# Mutating an antibody against a DUF1330 protein

A helix proline offers its nonpolar ring among mostly polar neighbours on the target, a DUF1330 domain-containing protein from Pseudomonadota. The binder is an antibody Fv.

Target: MLKKIMLSALVMASMTAHAMASRPAYYVAEFQATDPQGIKPYSEQVESTFKPYSGRFIVRGGVLDVKEGFGAQGRLVIIKFDSLKQAQDWYNSAGYQKIIPIRHRSGNSRTYIVEGQLD

Starting design: VH: QVQLVQSGAEVKKPGASVKVSCKAFGYIFIRDAIHWVRQAPGQGLEWVGWIIPENGKTNYAQKFQGRVTMTRDTSISTAYMELSRLRSDDTAVYYCARVNFRTHKADIWGQGTMVTVSS VL: DIQMTQSPSSVSASVGDRVTIACRASESIEDYLNWYQQRPGKAPQLLIYAASNLHSGVPSRFSGSGSGTDFTLTINSLQPEDFATYYCQQAYSKNRTFGGGTKLEIK

This is the structural model for those sequences.
């Protein structure tokens, strides 16, 4: 009886912990800066917009070692989020949408959000 | 090999227009910017403007605003610079250059096009 | 526009000399500074980008330094082929600007 109760509680706790774990998501941006000066206000503010949504930089314009093809066009940025929903909620947030025009007028970009695998 | 090949020398009268072409070889034309730079005889380099071949967006030095038009034809990998209402101080060699969006370096230059404006 | 001032406007030097060329921006351009070499009758050629990075194929006797407003191009052990005009250029503003150039002549 005690062994069954403990086993049931452990299975429920494991299922609860597993159900709370979400696949991470990644916002990927290739930014072709036409105005490096003009992008600075965006670069200074963007982190504060995604931190409330679990966002953190994992690639922020690091050296790109192209092996085949042409690689990323411009500066590569990758922001990791704890879930796809958080990444989407950030992108659509008032805070981010307020600064997105700065990025639009300062260069060209390809951006997308992709769901990753569990750790 | 990667190269930019420009159209031949032009002789124009004041008030005319000139259109210089710049054809790209050996790289994907829409991947980099095209800048135009001129050099009057015995003078230094003067930046005229840039075009983004992928989308046709342009930016011109204030001095040329209203007189210069930069275009491209992606189907033949060619950029164009047209300068109107020519005057004698527009006499110069006009260069096109490929500019990388990440490093902002101009690593490939056309051979130059001499434009002479005389009455 | 960001004004780029080069000094000296010309310099006379001998093969084997060490030459320095200065470039000053009217406001901070961080490290968005390129150096170009132009031989008579030729298109410019890239030497250095982002203030200090040698472009592929450029001899190691060339070096760049500086950030913010003050930049230097250095040529160690001058060679006959180095007699040319040198231009700095800022790539920070969307409106690029060049320095006035420095003509390096054989003494």
């Amino acid at each position: 009886m005690l062994k069954k109760i403990m086993l049931s509680a452990l299975v429920m706790a494991s299922m609860t912990a597993h159900a709370m774990a979400s696949r991470p998501a990644y916002y990927v941006a290739e930014f072709q800066a036409t105005d490096p000066q003009g992008i600075k206000p965006y670069s200074e503010q963007v982190e504060s917009t995604f931190k409330p949504y679990s966002g953190r930089f994992i690639v922020r314009g690091g050296v790109l070692d192209v092996k085949e093809g042409f690689g990323a066009q411009g500066r590569l940025v990758i922001i990791k989020f704890d879930s796809l929903k958080q990444a989407q909620d950030w992108y659509n947030s008032a805070g981010y949408q307020k600064i997105i025009p700065i990025r639009h007028r300062s260069g060209n970009s390809r951006t997308y959000i992709v769901e990753g695998q569990l750790d | 090999q990667v190269q930019l090949v420009q159209s031949g020398a032009e002789v124009k009268k004041p008030g005319a227009s000139v259109k210089v072409s710049c054809k790209a070889f050996g790289y994907i034309f829409i991947r980099d910017a095209i800048h135009w730079v001129r050099q009057a005889p015995g003078q230094g380099l003067e930046w005229v403007g840039w075009i983004i071949p992928e989308n046709g967006k342009t930016n011109y030095a204030q001095k040329f605003q209203g007189r210069v038009t930069m275009t491209r034809d992606t189907s033949i990998s060619t950029a164009y610079m047209e300068l109107s209402r020519l005057r004698s101080d527009d006499t110069a060699v006009y260069y096109c250059a490929r500019v990388n969006f990440r490093t902002h370096k101009a690593d490939i230059w056309g051979q130059g096009t001499m434009v002479t404006v005389s009455s | 526009d960001i004004q780029m001032t080069q000094s000296p406007s010309s310099v006379s030097a001998s093969v084997g000399d060490r030459v320095t060329i200065a470039c000053r921006a009217s406001e901070s351009i961080e490290d968005y500074l390129n150096w170009y070499q132009q031989r008579p009758g030729k298109a410019p050629q890239l030497l250095i980008y982002a203030a200090s990075n040698l472009h592929s194929g450029v001899p190691s006797r060339f070096s760049g330094s500086g950030s913010g407003t003050d930049f230097t191009l250095t040529i160690n052990s001058l060679q006959p082929e180095d007699f040319a005009t040198y231009y700095c250029q800022q790539a920070y503003s969307k409106n690029r600007t060049f320095g006035g150039g420095t003509k390096l002549e054989i003494k």

Binder residues are labelled heavy or light and numbered sequentially along each chain. Each round mutates the parent sequence, the best design so far. All structures and binding changes are computed predictions, unconfirmed by measurement.

## Round 1: heavy I28F, light Y92D

Should we expect these mutations to improve the binder?

Result: No, expect a steep decline. In the parent, heavy Ile28 touches target Phe70, while light Tyr92 lies against target Pro36, Gln37 and Lys40. The variant cannot be placed reliably, so its contacts offer no explanation.

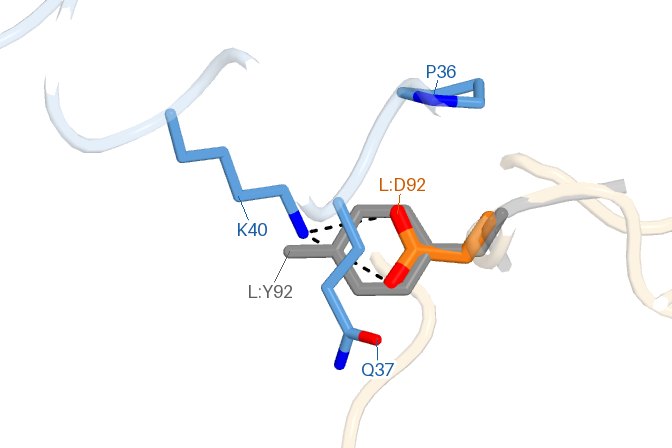
Light Y92D near target Pro36, Gln37 and Lys40, with the old side chain gray, the new orange and target residues blue. In every panel, a dashed line is a polar contact in that particular model; the text counts only contacts that most of the models share.

## Round 2: heavy R102Y, light Y92V

Does this pair raise binding?

Result: It doesn't; predicted binding falls. Heavy Tyr102 trades target Gly74 for Arg75 and a hydrogen bond to the Gly61 backbone. Light Val92 keeps its backbone bond with target Gln37 but loses Pro36 and Lys40, perhaps outweighing those additions.

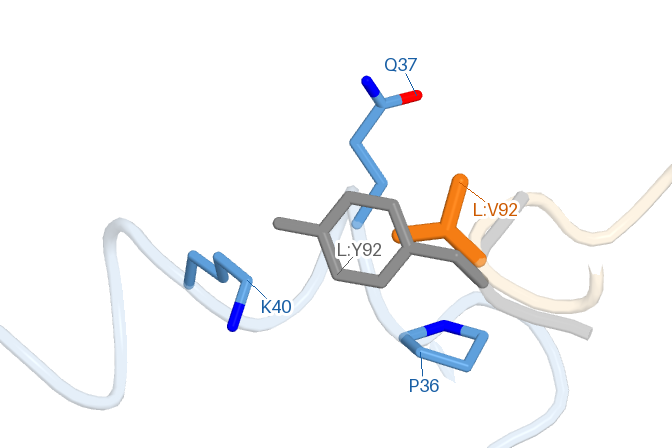
Light Y92V near target Pro36, Gln37 and Lys40.

## Round 3: heavy F101W, light Y92D and S93N

Is this variant a stronger binder?

Result: No, it is predicted to be far weaker, with no dependable pose. The parent's heavy Phe101 meets target Gln32, and light Ser93 grazes target Asp35 and Gln37. Light Y92D again removes a broadly packed ring, making it a suspect.

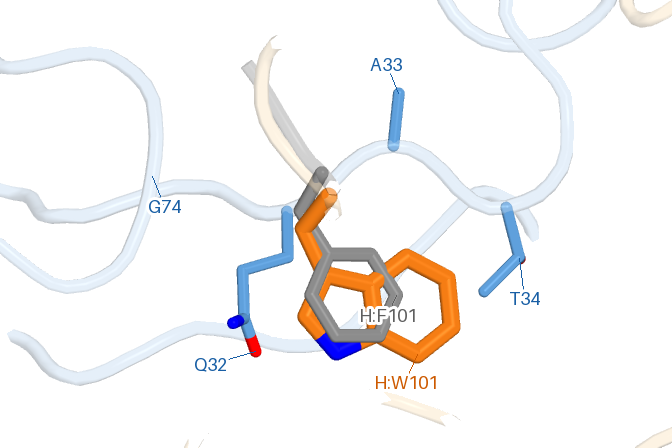
Heavy F101W near target Gln32, Ala33, Thr34 and Gly74.

## Round 4: heavy K57R

Does heavy K57R hurt or help?

Result: Neither, by prediction. Lysine brushes target His104 and Asn108, whereas arginine finds no lasting partner. Heavy Ile52 gains contact with target Asn108, without evident benefit.

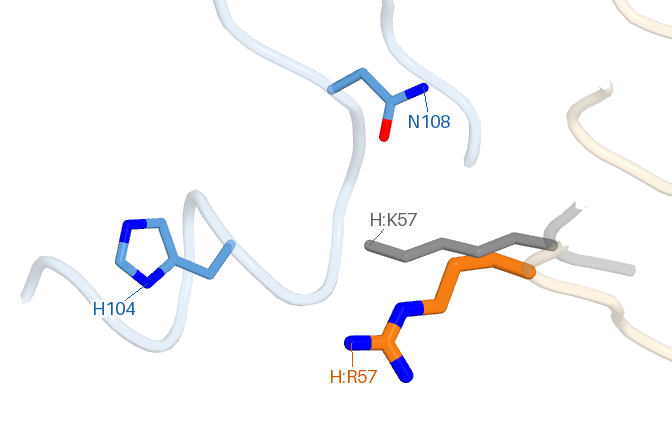
Heavy K57R near target His104 and Asn108.

## Round 5: heavy H104Q

If we introduce heavy H104Q, should we expect improvement?

Result: No, expect no meaningful change. Glutamine keeps histidine's contact with target Pro36 and replaces packing against Ala33 with a hydrogen bond to its backbone, apparently an even trade. The starting design remains the parent.

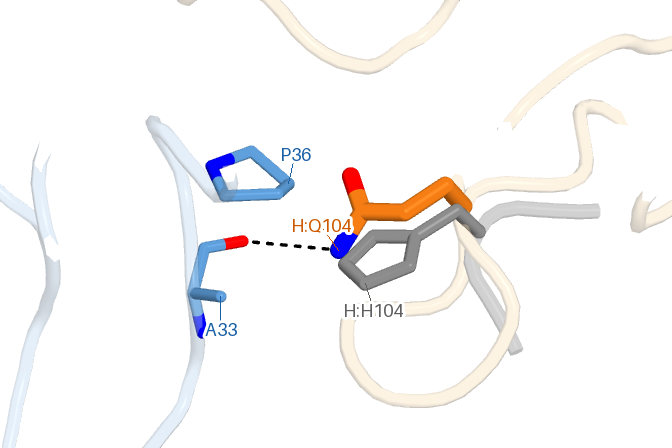
Heavy H104Q near target Ala33 and Pro36.

## Round 6: heavy A33M, K57R, F101Y and H104Q

Do these mutations raise binding?

Result: They do, by prediction, and this becomes the parent sequence. Heavy Met33 and Tyr101 newly reach target Thr34, while heavy Arg57 and Gln104 hydrogen-bond to the target backbone at His104 and Ala33, respectively. K57R and H104Q are each neutral alone, so the gain may reflect fuller packing around the threonine, or the combination.

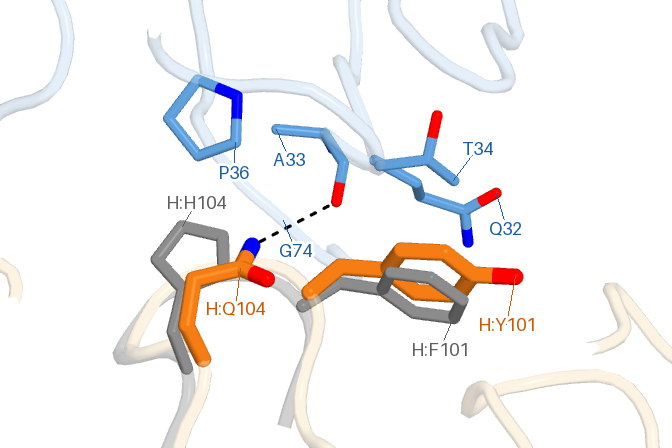
Heavy F101Y and H104Q near target Gln32, Ala33, Thr34 and Pro36.

## Round 7: heavy E54S and R102L, light H55E

Is this variant a stronger binder?

Result: Yes, it is predicted to be stronger, and it becomes the parent. Heavy R102L moves contact from target Gly74 to Arg75, possibly easing repulsion between arginines. Heavy position 54 only skims the target before and after, and light position 55 has no steady contact. Individual contributions are unresolved.

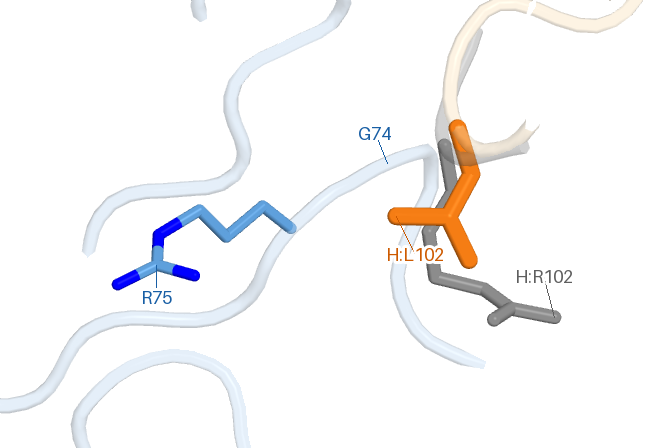
Heavy R102L near target Gly74 and Arg75.

## Round 8: heavy R31K, light Y32F

Does this pair hurt or help?

Result: Neither; predicted binding holds, and the parent stays. Heavy Lys31 retains target Phe70 but loses Gln73. Light Phe32 rests on target Pro36 as tyrosine does, suggesting that the ring suffices without its hydroxyl.

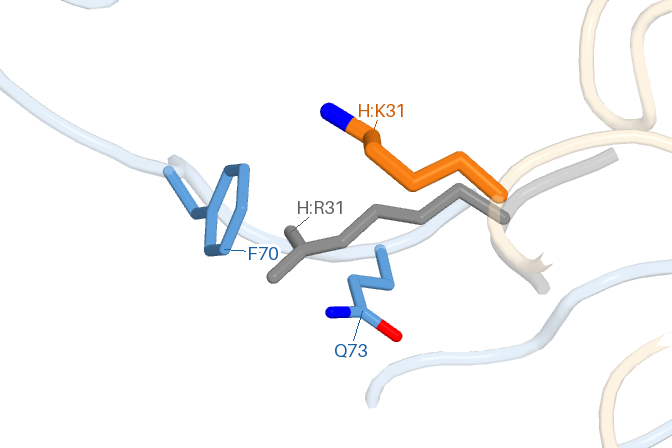
Heavy R31K near target Phe70 and Gln73.

## Round 9: heavy M33Q, W50T, R57Q and Y101N

Should we expect improvement from this set?

Result: No, expect a large decline. Heavy positions 33, 50 and 101 all stop packing against target Thr34. Heavy Gln57 loses the bond to target His104, and heavy Asn101 the bond to target Asn108. New hydrogen bonds, from heavy Gln33 and Ser54 to target Ala33 and Gln32, apparently cannot compensate.

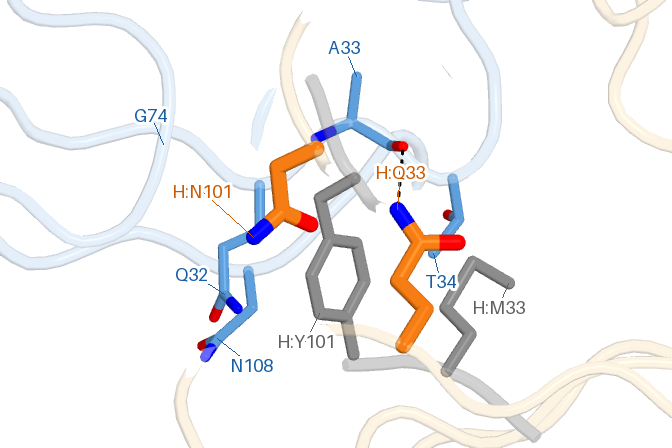
Heavy Y101N and M33Q near target Gln32, Ala33, Thr34 and Asn108.

## Round 10: heavy R31K

Does heavy R31K alone raise binding?

Result: It doesn't; predicted binding is flat. Lysine gives up target Phe70 and Gln73 and merely grazes Gln32, suggesting that arginine's contacts contribute little.

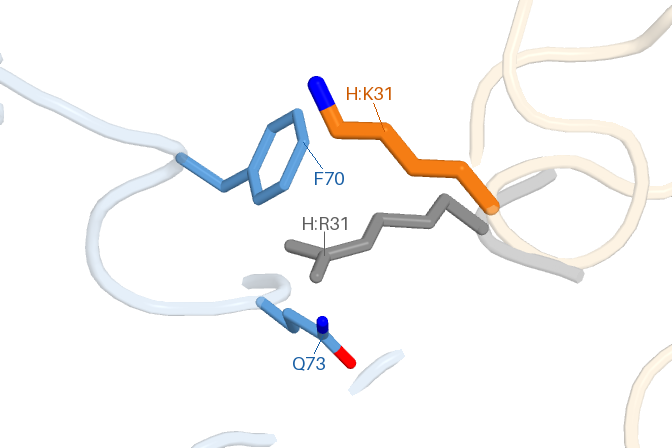
Heavy R31K near target Phe70 and Gln73.

## Round 11: heavy M33A, R57K and Q104H

Is this variant a stronger binder?

Result: No, it is predicted to be weaker. Heavy Ala33 falls short of target Thr34, heavy His104 trades the bond to target Ala33 for packing, and heavy Arg31 loses target Gln73. Heavy Lys57 keeps the bond to target His104. Given rounds 4 and 5, losing methionine is a plausible cause, though not an isolated one.

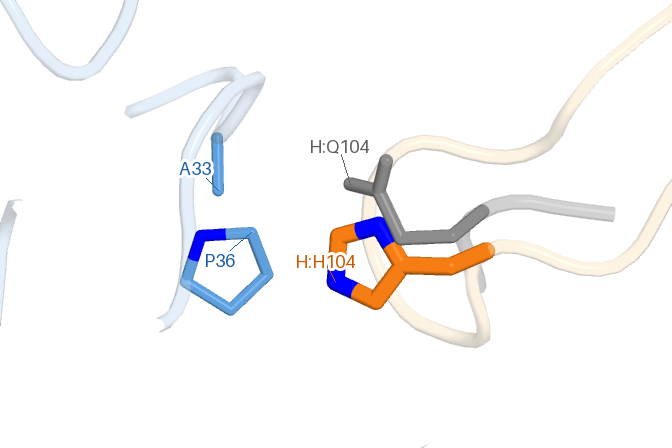
Heavy Q104H near target Ala33 and Pro36.

## Round 12: heavy R31K, W50P and Y101F

Do these mutations hurt or help?

Result: Neither, by prediction. Heavy Lys31 leaves target Phe70 and Gln73, heavy Pro50 leaves target Thr34, and heavy Phe101 loses the bond to target Asn108. The contacts don't fully explain this tolerance, although phenylalanine still covers target Gln32 and Thr34.

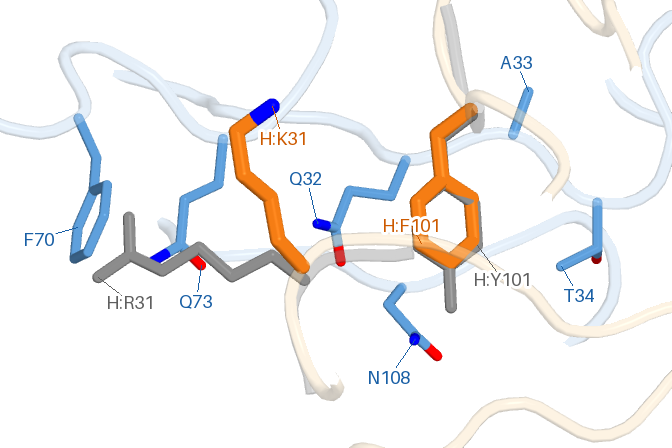
Heavy Y101F and R31K near target Gln32, Thr34, Phe70, Gln73 and Asn108.

## Round 13: heavy I52V

If we introduce heavy I52V, should we expect improvement?

Result: Yes, improvement is expected, and this replaces the round 7 parent. Isoleucine presses against target Thr34 and Asn108, which the shorter valine hardly reaches. Heavy Tyr101 also loses target Thr34. Relief of crowding is possible, but the contacts alone don't explain the gain.

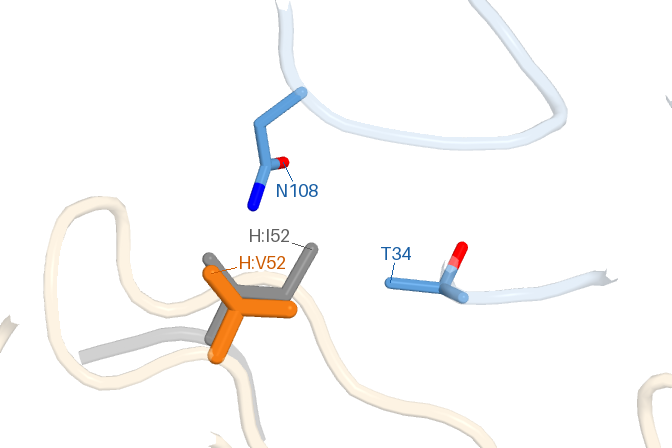
Heavy I52V near target Thr34 and Asn108.

## Round 14: heavy W50A, Y101W and Q104W, light E30Q

Does this set raise binding?

Result: It doesn't; predicted binding drops sharply, and no reliable pose emerges. The mutations remove light Glu30's salt bridge to target Lys40 and replace side chains contacting target Gln32, Ala33, Thr34, Pro36 and Asn108. The new tryptophans may be too bulky, but the causes cannot be separated.

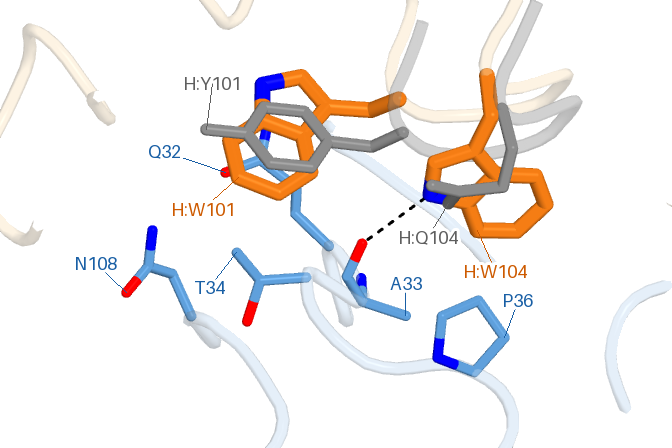
Heavy Y101W and Q104W near target Gln32, Ala33, Pro36 and Asn108.

## Round 15: heavy R31F and N100R

Is this variant a stronger binder?

Result: Yes, it is modelled as stronger, and it becomes the parent. Like arginine, heavy Phe31 meets target Phe70 and Gln73, but its ring may suit an aromatic neighbour better. Heavy position 100 has no steady contact either way, yet could reshape its loop, where heavy Tyr101 gains target Ala33. Either mutation could be responsible.

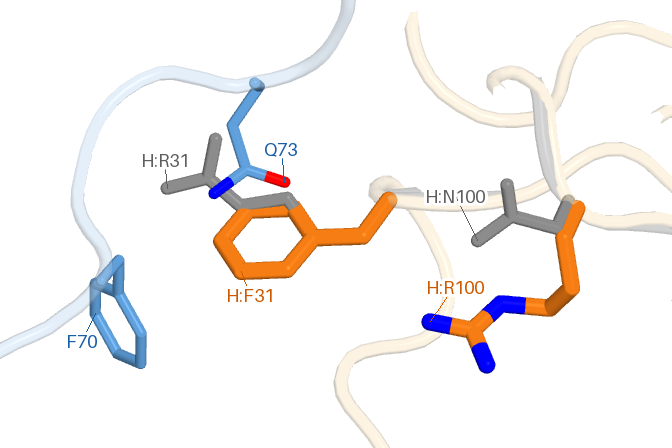
Heavy R31F and N100R with target Phe70 and Gln73.

## Round 16: light S93T

Does light S93T hurt or help?

Result: Neither, by prediction, so the parent stays. Threonine settles against target Gln37, which serine only brushes, but light Glu27 loses its hydrogen bond to that glutamine. The effects may cancel.

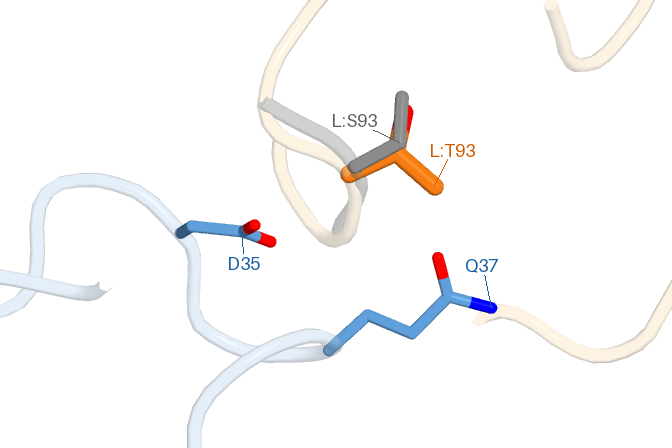
Light S93T near target Asp35 and Gln37.

## Round 17: heavy Q104F, light Y92R

Should we expect this pair to improve the binder?

Result: No, expect a severe decline. Heavy Phe104 touches target Ala33 and Pro36 but cannot supply glutamine's hydrogen bond. Light Arg92 loses target Pro36 and brings a probably repulsive charge beside Lys40. Hydrogen bonds from heavy Arg57, light Glu27 and light Lys94 to target Gly107, Gln37 and Asp35, respectively, also disappear.

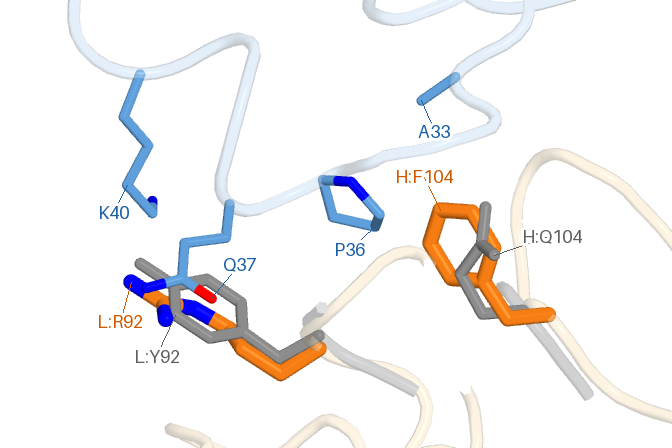
Light Y92R and heavy Q104F near target Ala33, Pro36, Gln37 and Lys40.

## Which design comes out best?

The round 15 design does, with predicted binding far better than the start. It carries heavy R31F, A33M, I52V, E54S, K57R, N100R, F101Y, R102L and H104Q, plus light H55E.

Final design: VH: QVQLVQSGAEVKKPGASVKVSCKAFGYIFIFDMIHWVRQAPGQGLEWVGWIVPSNGRTNYAQKFQGRVTMTRDTSISTAYMELSRLRSDDTAVYYCARVRYLTQKADIWGQGTMVTVSS VL: DIQMTQSPSSVSASVGDRVTIACRASESIEDYLNWYQQRPGKAPQLLIYAASNLESGVPSRFSGSGSGTDFTLTINSLQPEDFATYYCQQAYSKNRTFGGGTKLEIK

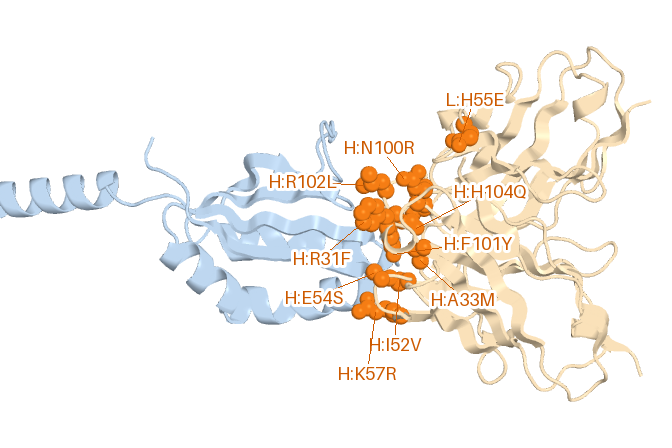
The final complex, with the target pale blue, the binder pale orange and mutated side chains as orange spheres.

## What does this target want from a binder?

At the target helix bearing Pro36, Gln37 and Lys40, the predictions favor rings at light 32 and 92, with light Glu30 opposite the lysine. Every variant replacing light Tyr92 fares worse, although each carries other mutations.

Around target Gln32 to Thr34, they favor methionine at heavy 33, tyrosine or phenylalanine at heavy 101, and valine at heavy 52, the only gain traced to a single mutation. Heavy Trp50 appears dispensable while its neighbours still cover the threonine. The best design also sets heavy Phe31 against target Phe70 and uncharged heavy Leu102 beside target Arg75, while heavy Arg57 and Gln104 hydrogen-bond to the target backbone.

Judging from combined mutations, the predictions favor avoiding charge at light 92, tryptophan at heavy 101, large aromatics at heavy 104, and wholesale polar replacement of the packing around target Thr34.